# An antibody Fv against a Streptomyces SnoaL-like protein

The starting design was an antibody Fv, with heavy (HC) and light (LC) variable domains, set against a strand-and-loop patch of a SnoaL-like protein from Streptomyces. All structures and binding changes here were computational predictions rather than observations.

Target: MSTPVLPAAVRTFVEATNRGDSDAFAAAFTEDAYLNDWGREFHGRDGVRAWDRTDNIGVQAHFEPRSVEPGPDADSYVVTLTVTGNGYNGTGPMTFHLRDGLIASLRISG

Starting design: VH: EVQLQQSGADLVKPGASVKLSCTASGFTSLIKLMHWVKQRPEQGLEWIGRIDLVVGTAKYDPKFQGKATITTDTSSNTAYLQLSSLTSEDTAVYYCASLTRKYGEALDYWGQGTSVTVSS VL: DIQMTQSPASLSASVGETVTITCRASGNIFNKLAWYQQKQGKSPQLLVYSASNLADGVPSRFSGSGSGTQYSLKINSLQPEDFGSYYCQHYYDAPWTFGGGTKLEIK

Predicted starting complex, target first:
Amino acid sequence: MSTPVLPAAVRTFVEATNRGDSDAFAAAFTEDAYLNDWGREFHGRDGVRAWDRTDNIGVQAHFEPRSVEPGPDADSYVVTLTVTGNGYNGTGPMTFHLRDGLIASLRISG
Amino acid sequence: EVQLQQSGADLVKPGASVKLSCTASGFTSLIKLMHWVKQRPEQGLEWIGRIDLVVGTAKYDPKFQGKATITTDTSSNTAYLQLSSLTSEDTAVYYCASLTRKYGEALDYWGQGTSVTVSS
Amino acid sequence: DIQMTQSPASLSASVGETVTITCRASGNIFNKLAWYQQKQGKSPQLLVYSASNLADGVPSRFSGSGSGTQYSLKINSLQPEDFGSYYCQHYYDAPWTFGGGTKLEIK
């Protein structure tokens, strides 16, 4: 099965998570980034790092990209990912909004 | 299955404070947020705020800033709503509500409601 | 912050009729919209999520529709048990706000 072609910031997001590199993970986001995980909100890189510790690398998440579709707005992408690890396990969409080649917002829902 | 059990009805005097509780039981590992909703007599539903049960941070509708304080005790799966400086406008039923992601972020579990009456 | 404007505030209809309740969001909520039914003296119950999906056990005479800022709940062939209050609520960005509600009375 071929891997979908990801925007560079999203590829960094996936690869940094999979290798457990929290600094590279946070650097994929803008300084003022927004992350929404099923209604749980995290602001800025500090918020992204907090989420990473409690819900992502800190629970050994592993991502496998399945598909990429254009999102509802310009510079947005809906990426379907299979997540495995010691936290959440399942397949679902993540919506990324990019600004200046970085993730300005990430919304995780079903 | 998840159940939300709320504390009992309270009759309080103006100017006092009250602290309401909501305890989740059942498959609570899916519960990561607890919401509080106000309903005045003969009126609609108002979202007060919610607390992130994992990280302990609360978010409020601006009109409840300074009135409501939402806290949690993660060891007992309990969230609290404290209402300060009570007035007759605080007379209401207060609901807690949560989601398990079965229906997206929609609130699929609700407590039975707690009636607070502020007497003059 | 996003506000929900729900109409009508009250509605009276006969059994067997079809009614429509609408909600307008002050900004795009990307179908992050729920509809709740509340019977007198009871907690709200979820009817519709993601604008158009029925929760388990909800009769198929209920349907939700809409996108962007405009949403509606339709109840076909009203039954006596459908009377009560109905609320829309967005769950996009906090604060999560409810519409003002619609009291549905069966003639």
């Amino acid at each position: 099965m071929s891997t979908p072609v990801l925007p560079a910031a999203v590829r960094t997001f996936v690869e940094a998570t999979n290798r457990g590199d929290s600094d590279a993970f946070a650097a994929a986001f803008t300084e003022d980034a927004y992350l929404n995980d099923w209604g749980r909100e995290f602001h800025g890189r500090d918020g992204v790092r907090a989420w990473d510790r409690t819900d992502n690398i800190g629970v050994q998440a592993h991502f496998e990209p399945r598909s990429v579709e254009p999102g509802p707005d310009a510079d947005s992408y809906v990426v379907t990912l299979t997540v495995t690890g010691n936290g959440y396990n399942g397949t679902g969409p993540m919506t990324f909004h990019l600004r200046d080649g970085l993730i300005a917002s990430l919304r995780i829902s079903g | 299955e998840v159940q939300l059990q709320q504390s009992g009805a309270d009759l309080v005097k103006p100017g006092a404070s009250v602290k309401l509780s909501c305890t989740a039981s059942g498959f609570t590992s899916l519960i990561k947020l607890m919401h509080w909703v106000k309903q005045r007599p003969e009126q609609g539903l108002e979202w007060i705020g919610r607390i992130d049960l994992v990280v302990g941070t609360a978010k409020y509708d601006p009109k409840f800033q300074g009135k409501a304080t939402i806290t949690t005790d993660t060891s007992s799966n309990t969230a609290y709503l404290q209402l300060s400086s009570l007035t007759s406008e605080d007379t209401a039923v207060y609901y807690c509500a949560s989601l398990t992601r079965k229906y997206g972020e929609a609130l699929d579990y609700w407590g039975q409601g707690t009636s607070v009456t502020v007497s003059s | 912050d996003i506000q929900m404007t729900q109409s009508p505030a009250s509605l009276s209809a006969s059994v067997g009729e079809t009614v429509t309740i609408t909600c307008r969001a002050s900004g795009n909520i990307f179908n992050k919209l729920a509809w709740y039914q509340q019977k007198q003296g009871k907690s709200p119950q979820l009817l519709v999520y993601s604008a158009s999906n029925l929760a388990d056990g909800v009769p198929s005479r209920f349907s939700g529709s809409g996108s962007g800022t405009q949403y509606s709940l339709k109840i076909n062939s009203l039954q006596p048990e459908d009377f009560g209050s109905y609320y829309c609520q967005h769950y996009y960005d906090a604060p999560w706000t409810f519409g003002g509600g619609t009291k549905l009375e069966i003639k």

Numbering runs sequentially along each chain, not by an antibody scheme. Binder residues carry HC or LC, and unprefixed residues belong to the target.

HC Asp52 formed a salt bridge with Arg40, and HC Arg50 formed one with Glu41. HC Val54 and HC Val55 lay against the helical residue Thr54, while CDR-H3 covered Trp38. LC Tyr92 and LC Asp93 engaged Arg107. Each mutant was compared with the parent sequence, the best design up to that point.

## HC L33I and LC Y92F

HC Leu33 in CDR-H1 rested on Gly39 and Arg40, and LC Tyr92 in CDR-L3 packed against and hydrogen-bonded to Arg107. Relative to the parent sequence, these changes made the predicted interaction far weaker. No reliable pose emerged. Isoleucine's branch near the backbone or phenylalanine's missing hydroxyl could have been responsible.

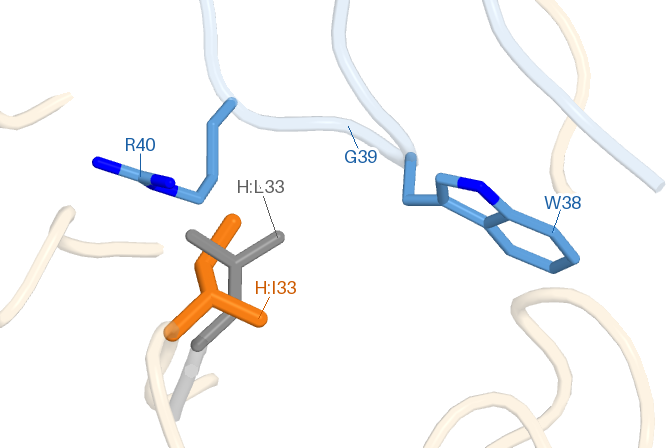
HC L33I beside Trp38, Gly39 and Arg40, with the old side chain gray, the new one orange and target residues blue. Here and below, any dashes link polar atoms that lie close in one sampled model; some don't hold up in repeat predictions, and the text doesn't count them.

## HC L33F and LC F30S

HC Leu33 lay on Gly39 and Arg40, while LC Phe30 in CDR-L1 only grazed Asp73. When these changes were modeled, the complex was greatly destabilized. Its geometry was uncertain, but a ring may have been too bulky beside the Gly39 loop.

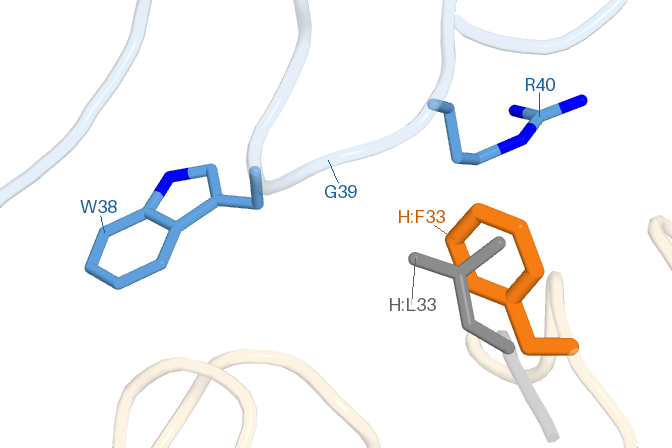
HC L33F near Trp38, Gly39 and Arg40.

## HC V55L and HC G104E

HC Val55 in CDR-H2 packed against Thr54, and HC Gly104 in CDR-H3 brushed Trp38. The mutant was predicted to engage the target less strongly than the parent sequence did. HC Leu55 lay on Phe42 instead, and HC Glu104 made only glancing contacts. LC Trp96 reached Gly39, but HC Arg101 lost its salt bridge to Asp37. The added acid may have competed for that arginine.

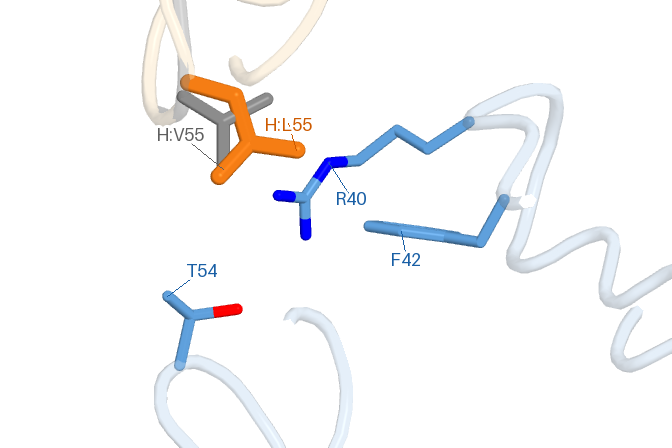
HC V55L with Arg40, Phe42 and Thr54.

## HC D52N and LC F30M

HC Asp52 in CDR-H2 packed against Arg40 and paired with its charge, while LC Phe30 skimmed Asp73. Together, the changes pushed predicted binding sharply downward. The mutant could not be placed with confidence. Asparagine keeps aspartate's shape without its charge, making the salt bridge the likelier loss.

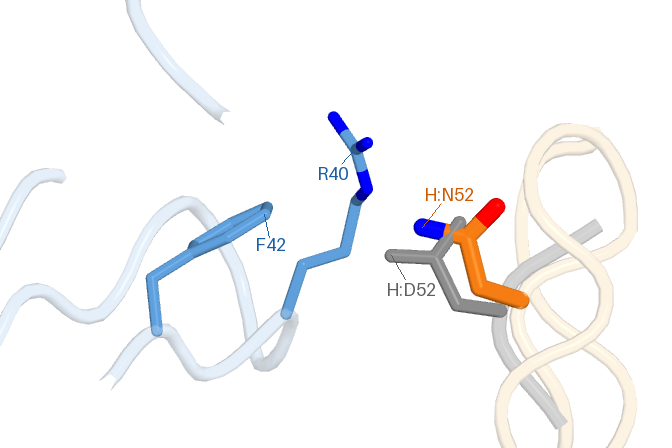
HC D52N, overlaid on the earlier pose, with Arg40 and Phe42.

## HC T100S and LC F30N

HC Thr100 in CDR-H3 had no steady target contact, and LC Phe30 had only its marginal one with Asp73. Introducing these changes increased predicted affinity, and this mutant became the parent sequence.

Neither new residue touched the target consistently. HC Arg50 gained a hydrogen bond to the Gly39 backbone. Meanwhile, the HC Arg101 salt bridge to Asp37, the LC Lys32 hydrogen bond to Ser109 and the LC Tyr92 packing on Arg107 disappeared. These contacts did not readily explain the gain.

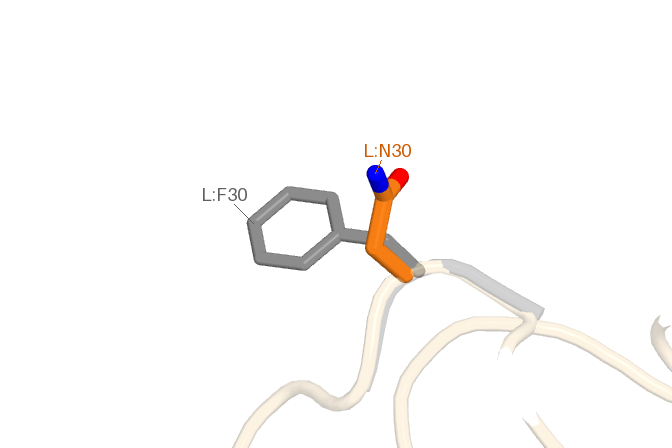
LC F30N, with the old binder overlaid on the new pose and no target residue close enough to draw.

## LC A94S and LC W96L

Neither LC Ala94 nor LC Trp96, both in CDR-L3, held a steady target contact. Relative to the parent sequence, the changes made the predicted interaction stronger, and both were carried forward.

LC Ser94 hydrogen-bonded to Glu41 through both backbone and side chain, while LC Leu96 stayed clear of the target. HC Lys59 gained a hydrogen bond to His43, and LC Tyr92 gained packing and a backbone hydrogen bond with Arg107. HC Arg50 lost its bond to Gly39, and HC Val55 lost a contact with Phe42. A small hydroxyl donor suits a carboxylate, although removing the bulky tryptophan may also have let the loop settle closer.

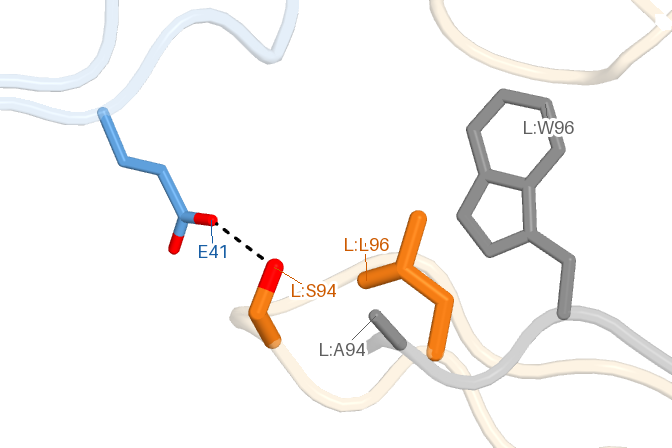
LC A94S and LC W96L with Glu41.

## HC L33S and HC R50Y

HC Leu33 covered Gly39 and Arg40, and HC Arg50 in CDR-H2 formed a salt bridge with Glu41. When these changes were modeled, the complex was stabilized, so the mutant became the parent sequence.

HC Ser33 made no steady contact. HC Tyr50 packed on Arg40 and hydrogen-bonded to the Gly39 and Glu41 backbones and the Glu41 side chain. HC Val55 regained Phe42, while HC Lys59 lost His43. Tyrosine offered both a flat surface for arginine and a hydroxyl for the exposed backbone. The small serine may have made room for it, which would fit the poor showing of isoleucine and phenylalanine there.

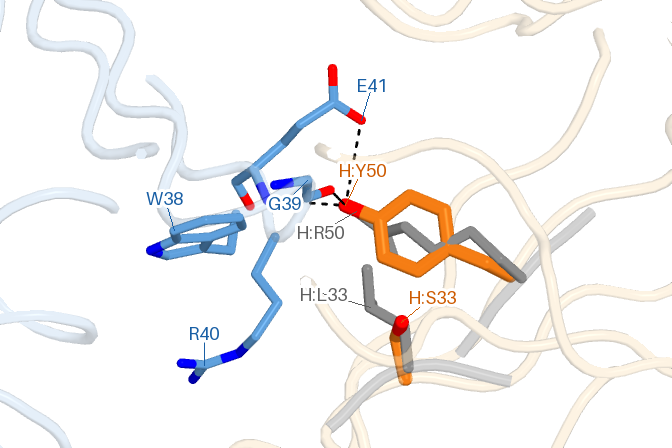
HC R50Y and HC L33S with Trp38, Gly39, Arg40 and Glu41.

## HC Y50F and HC V54L

HC Tyr50 bonded to Gly39 and Glu41, and HC Val54 in CDR-H2 sat against Arg40 and Thr54. The mutant was predicted to engage the target far less strongly than the parent sequence did. No dependable pose was found. Phenylalanine could not supply the hydroxyl's bonds, and leucine may have crowded its site.

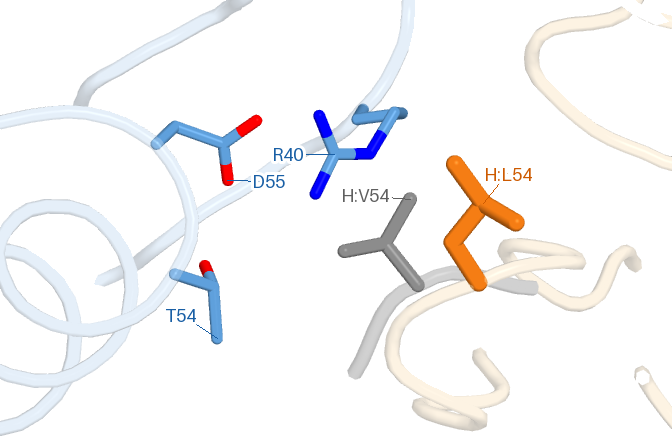
HC V54L, overlaid on the earlier pose, with Arg40, Thr54 and Asp55.

## HC Y50F and HC L99I

HC Tyr50 spanned Gly39 to Glu41, whereas HC Leu99 in CDR-H3 only brushed Trp38. These changes drove predicted binding steeply downward. HC Phe50 merely grazed its three target neighbors, and HC Ile99 remained marginal. HC Val55 lost Thr54, and HC Lys32 approached the like-charged Arg40. This second loss with phenylalanine suggested that the hydroxyl held the ring in place.

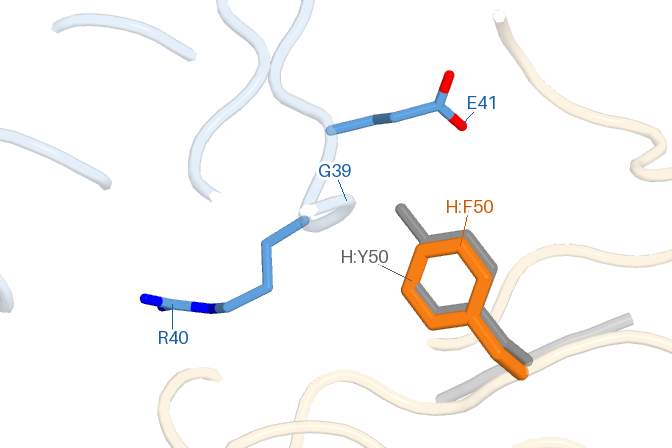
HC Y50F with Gly39, Arg40 and Glu41.

## HC L99M and LC N30F

HC Leu99 and LC Asn30 made only faint contact with Trp38 and Pro72, respectively. Introducing these changes, one of which restored the original phenylalanine, greatly decreased predicted affinity. The pose was unresolved, and such slight original contacts could not account for the drop.

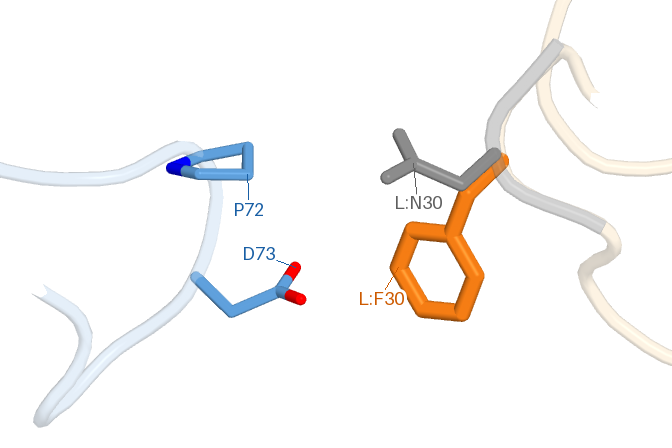
LC N30F, overlaid on the earlier pose, with Pro72 and Asp73.

## HC Y50R and HC K59Q

HC Tyr50 lay on Arg40 and bonded to Gly39 and Glu41. HC Lys59 in CDR-H2 packed on Glu41 and hydrogen-bonded to its backbone. Relative to the parent sequence, the changes made the predicted interaction much weaker.

HC Arg50 bonded to the Gly39 backbone and restored the Glu41 salt bridge, but did not pack on Arg40. HC Gln59 kept the backbone bond without the packing, and HC Arg101 came near the like-charged Arg40. The salt bridge apparently could not make up for the lost fit.

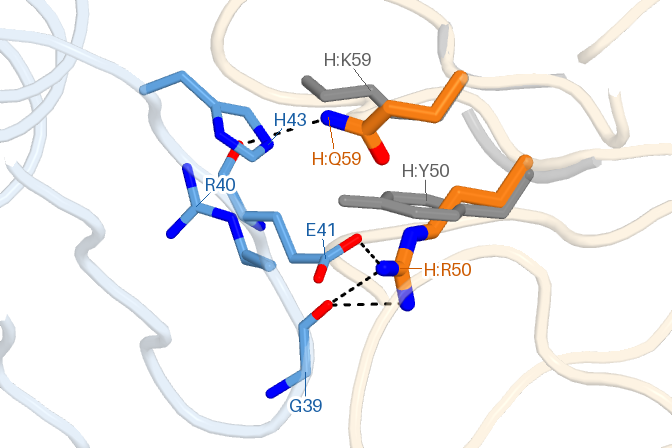
HC Y50R and HC K59Q with Gly39, Arg40, Glu41 and His43.

## HC Y50K and HC R101Y

HC Tyr50 held the Gly39 to Glu41 stretch, and HC Arg101 in CDR-H3 lay against Trp38. When these changes were modeled, the complex was severely destabilized. No convincing arrangement emerged. Flexible lysine probably could not reproduce tyrosine's packing and bonding, and any cation–π attraction to Trp38 would also have gone.

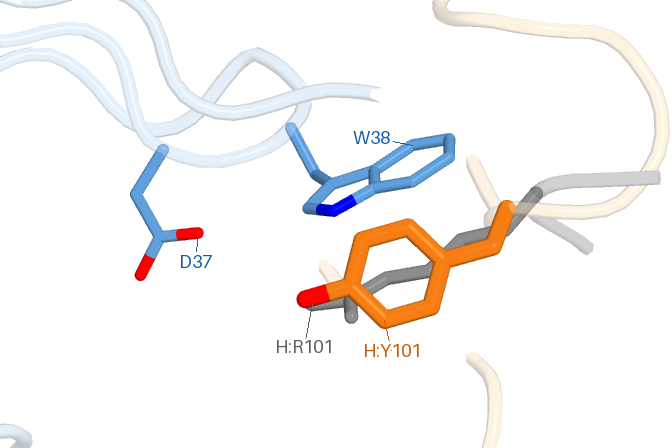
HC R101Y, overlaid on the earlier pose, with Asp37 and Trp38.

## HC D52F and HC R101M

HC Asp52 paired with Arg40, and HC Arg101 rested on Trp38. The mutant was predicted to engage the target much less strongly than the parent sequence did. Its placement was unreliable. Putting a large neutral ring where an acid had met Arg40 was a plausible cause.

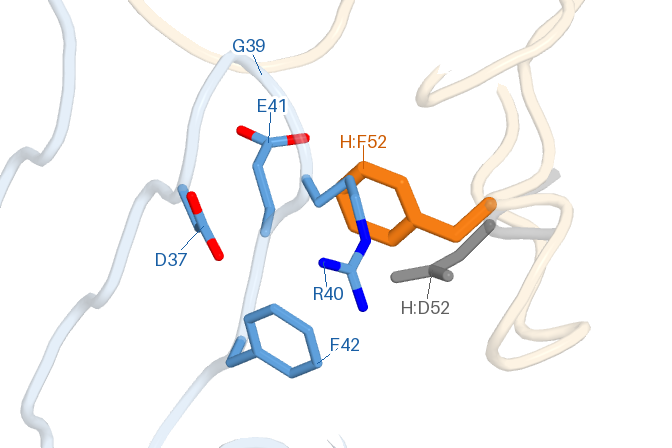
HC D52F, overlaid on the earlier pose, with Asp37, Gly39, Arg40, Glu41 and Phe42.

## HC D52V and HC K59L

HC Asp52 held Arg40, and HC Lys59 bonded to the Glu41 backbone. The changes pushed predicted binding far downward, leaving no trustworthy pose. Both hydrophobic replacements removed polar partners, and valine's small size suggested that bulk alone was not the problem at HC position 52.

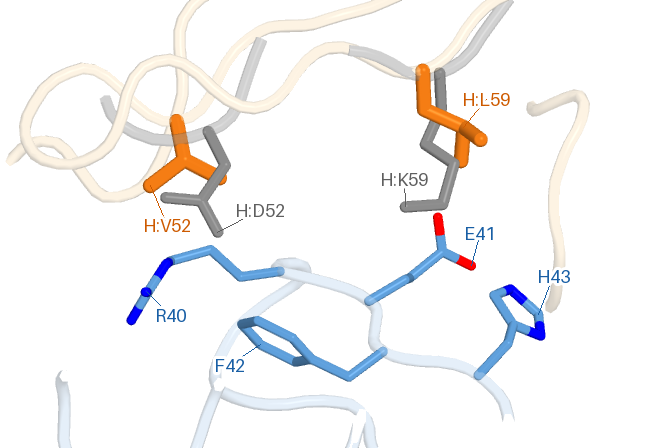
HC D52V and HC K59L, overlaid on the earlier pose, with Arg40, Glu41, Phe42 and His43.

## HC K32I and LC N30D

HC Lys32 in CDR-H1 by now only skimmed Arg40, and LC Asn30 grazed Pro72. Introducing these changes sharply decreased predicted affinity. The binding mode was uncertain, and the contacts offered no explanation, though the new acid might have been repelled by nearby Asp73.

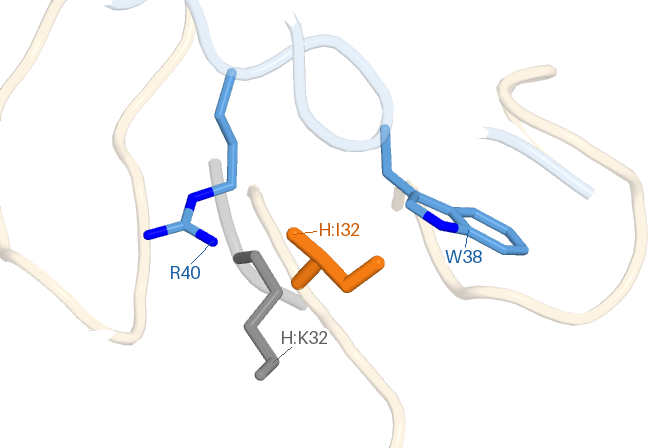
HC K32I with Trp38 and Arg40.

## HC V55P and LC Y92H

HC Val55 packed against Phe42 and Thr54. LC Tyr92 lay on Arg107 and hydrogen-bonded to it through the backbone. Relative to the parent sequence, the changes made the predicted interaction far weaker. No pose could be assigned confidently. Proline may have distorted CDR-H2, and histidine may have been a poorer partner for arginine.

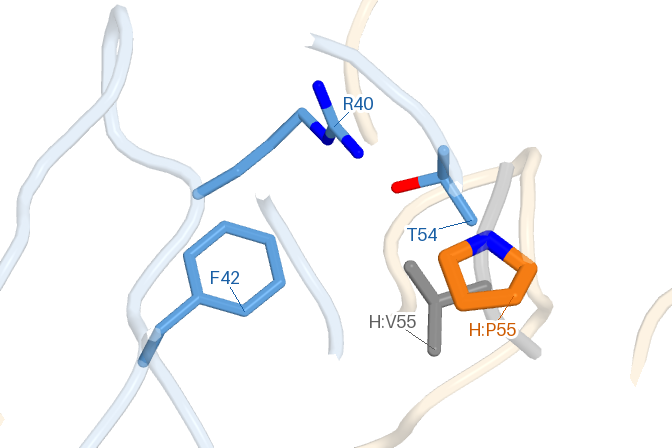
HC V55P, overlaid on the earlier pose, with Arg40, Phe42 and Thr54.

## HC K59N and HC R101F

HC Lys59 ran along Glu41 and bonded to its backbone, while HC Arg101 packed on Trp38. When these changes were modeled, the complex was greatly destabilized. HC Asn59 bonded to His43 instead, and HC Phe101 still lay on Trp38. HC Glu105 gained contact with Gly39, but HC Asp52 lost its packing on Arg40. A looser hold on Arg40 and Glu41 was the likely cost.

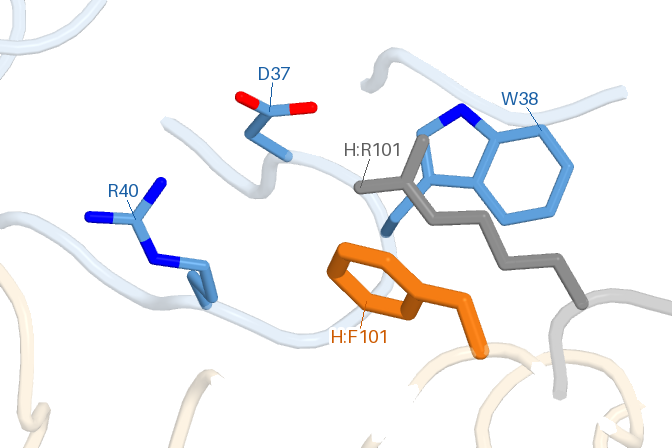
HC R101F with Asp37, Trp38 and Arg40.

## The final design

The best design carried HC L33S, R50Y and T100S with LC F30N, A94S and W96L. It was predicted to bind far better than the start, with a confidently modeled interface.

Final design: VH: EVQLQQSGADLVKPGASVKLSCTASGFTSLIKSMHWVKQRPEQGLEWIGYIDLVVGTAKYDPKFQGKATITTDTSSNTAYLQLSSLTSEDTAVYYCASLSRKYGEALDYWGQGTSVTVSS VL: DIQMTQSPASLSASVGETVTITCRASGNINNKLAWYQQKQGKSPQLLVYSASNLADGVPSRFSGSGSGTQYSLKINSLQPEDFGSYYCQHYYDSPLTFGGGTKLEIK

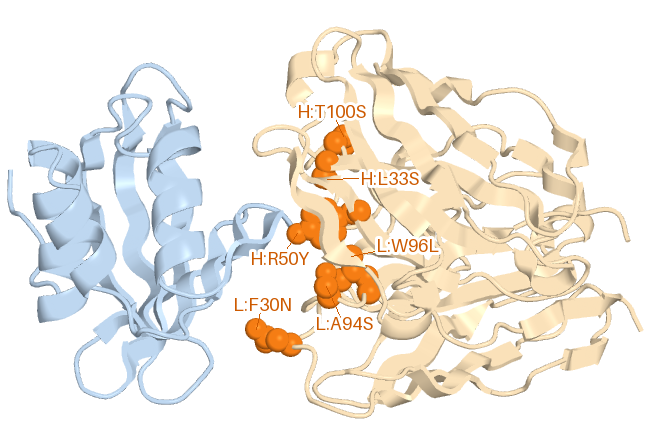
The final complex, with the target pale blue, the binder pale orange and side chains that differ from the start as orange spheres.

## What the target wants from a binder

The predictions favored a close, polar fit around Gly39, Arg40 and Glu41. That meant tyrosine at HC 50 for packing and hydrogen bonds, and aspartate at HC 52 for the charge of Arg40. Glu41 was served by a long lysine at HC 59 and a small hydroxyl at LC 94. Around this core, compact valines at HC 54 and 55 covered Thr54 and neighboring side chains, HC Arg101 and HC Glu105 lay on Trp38, and LC Tyr92 met Arg107.

The predictions disfavored removing the HC Tyr50 hydroxyl, neutralizing HC Asp52, replacing HC Lys59 or HC Arg101, and putting bulky or branched residues at HC 33. Because every change came paired with another, these preferences remained inferences, best supported where several mutants agreed, as at HC 50 and 52.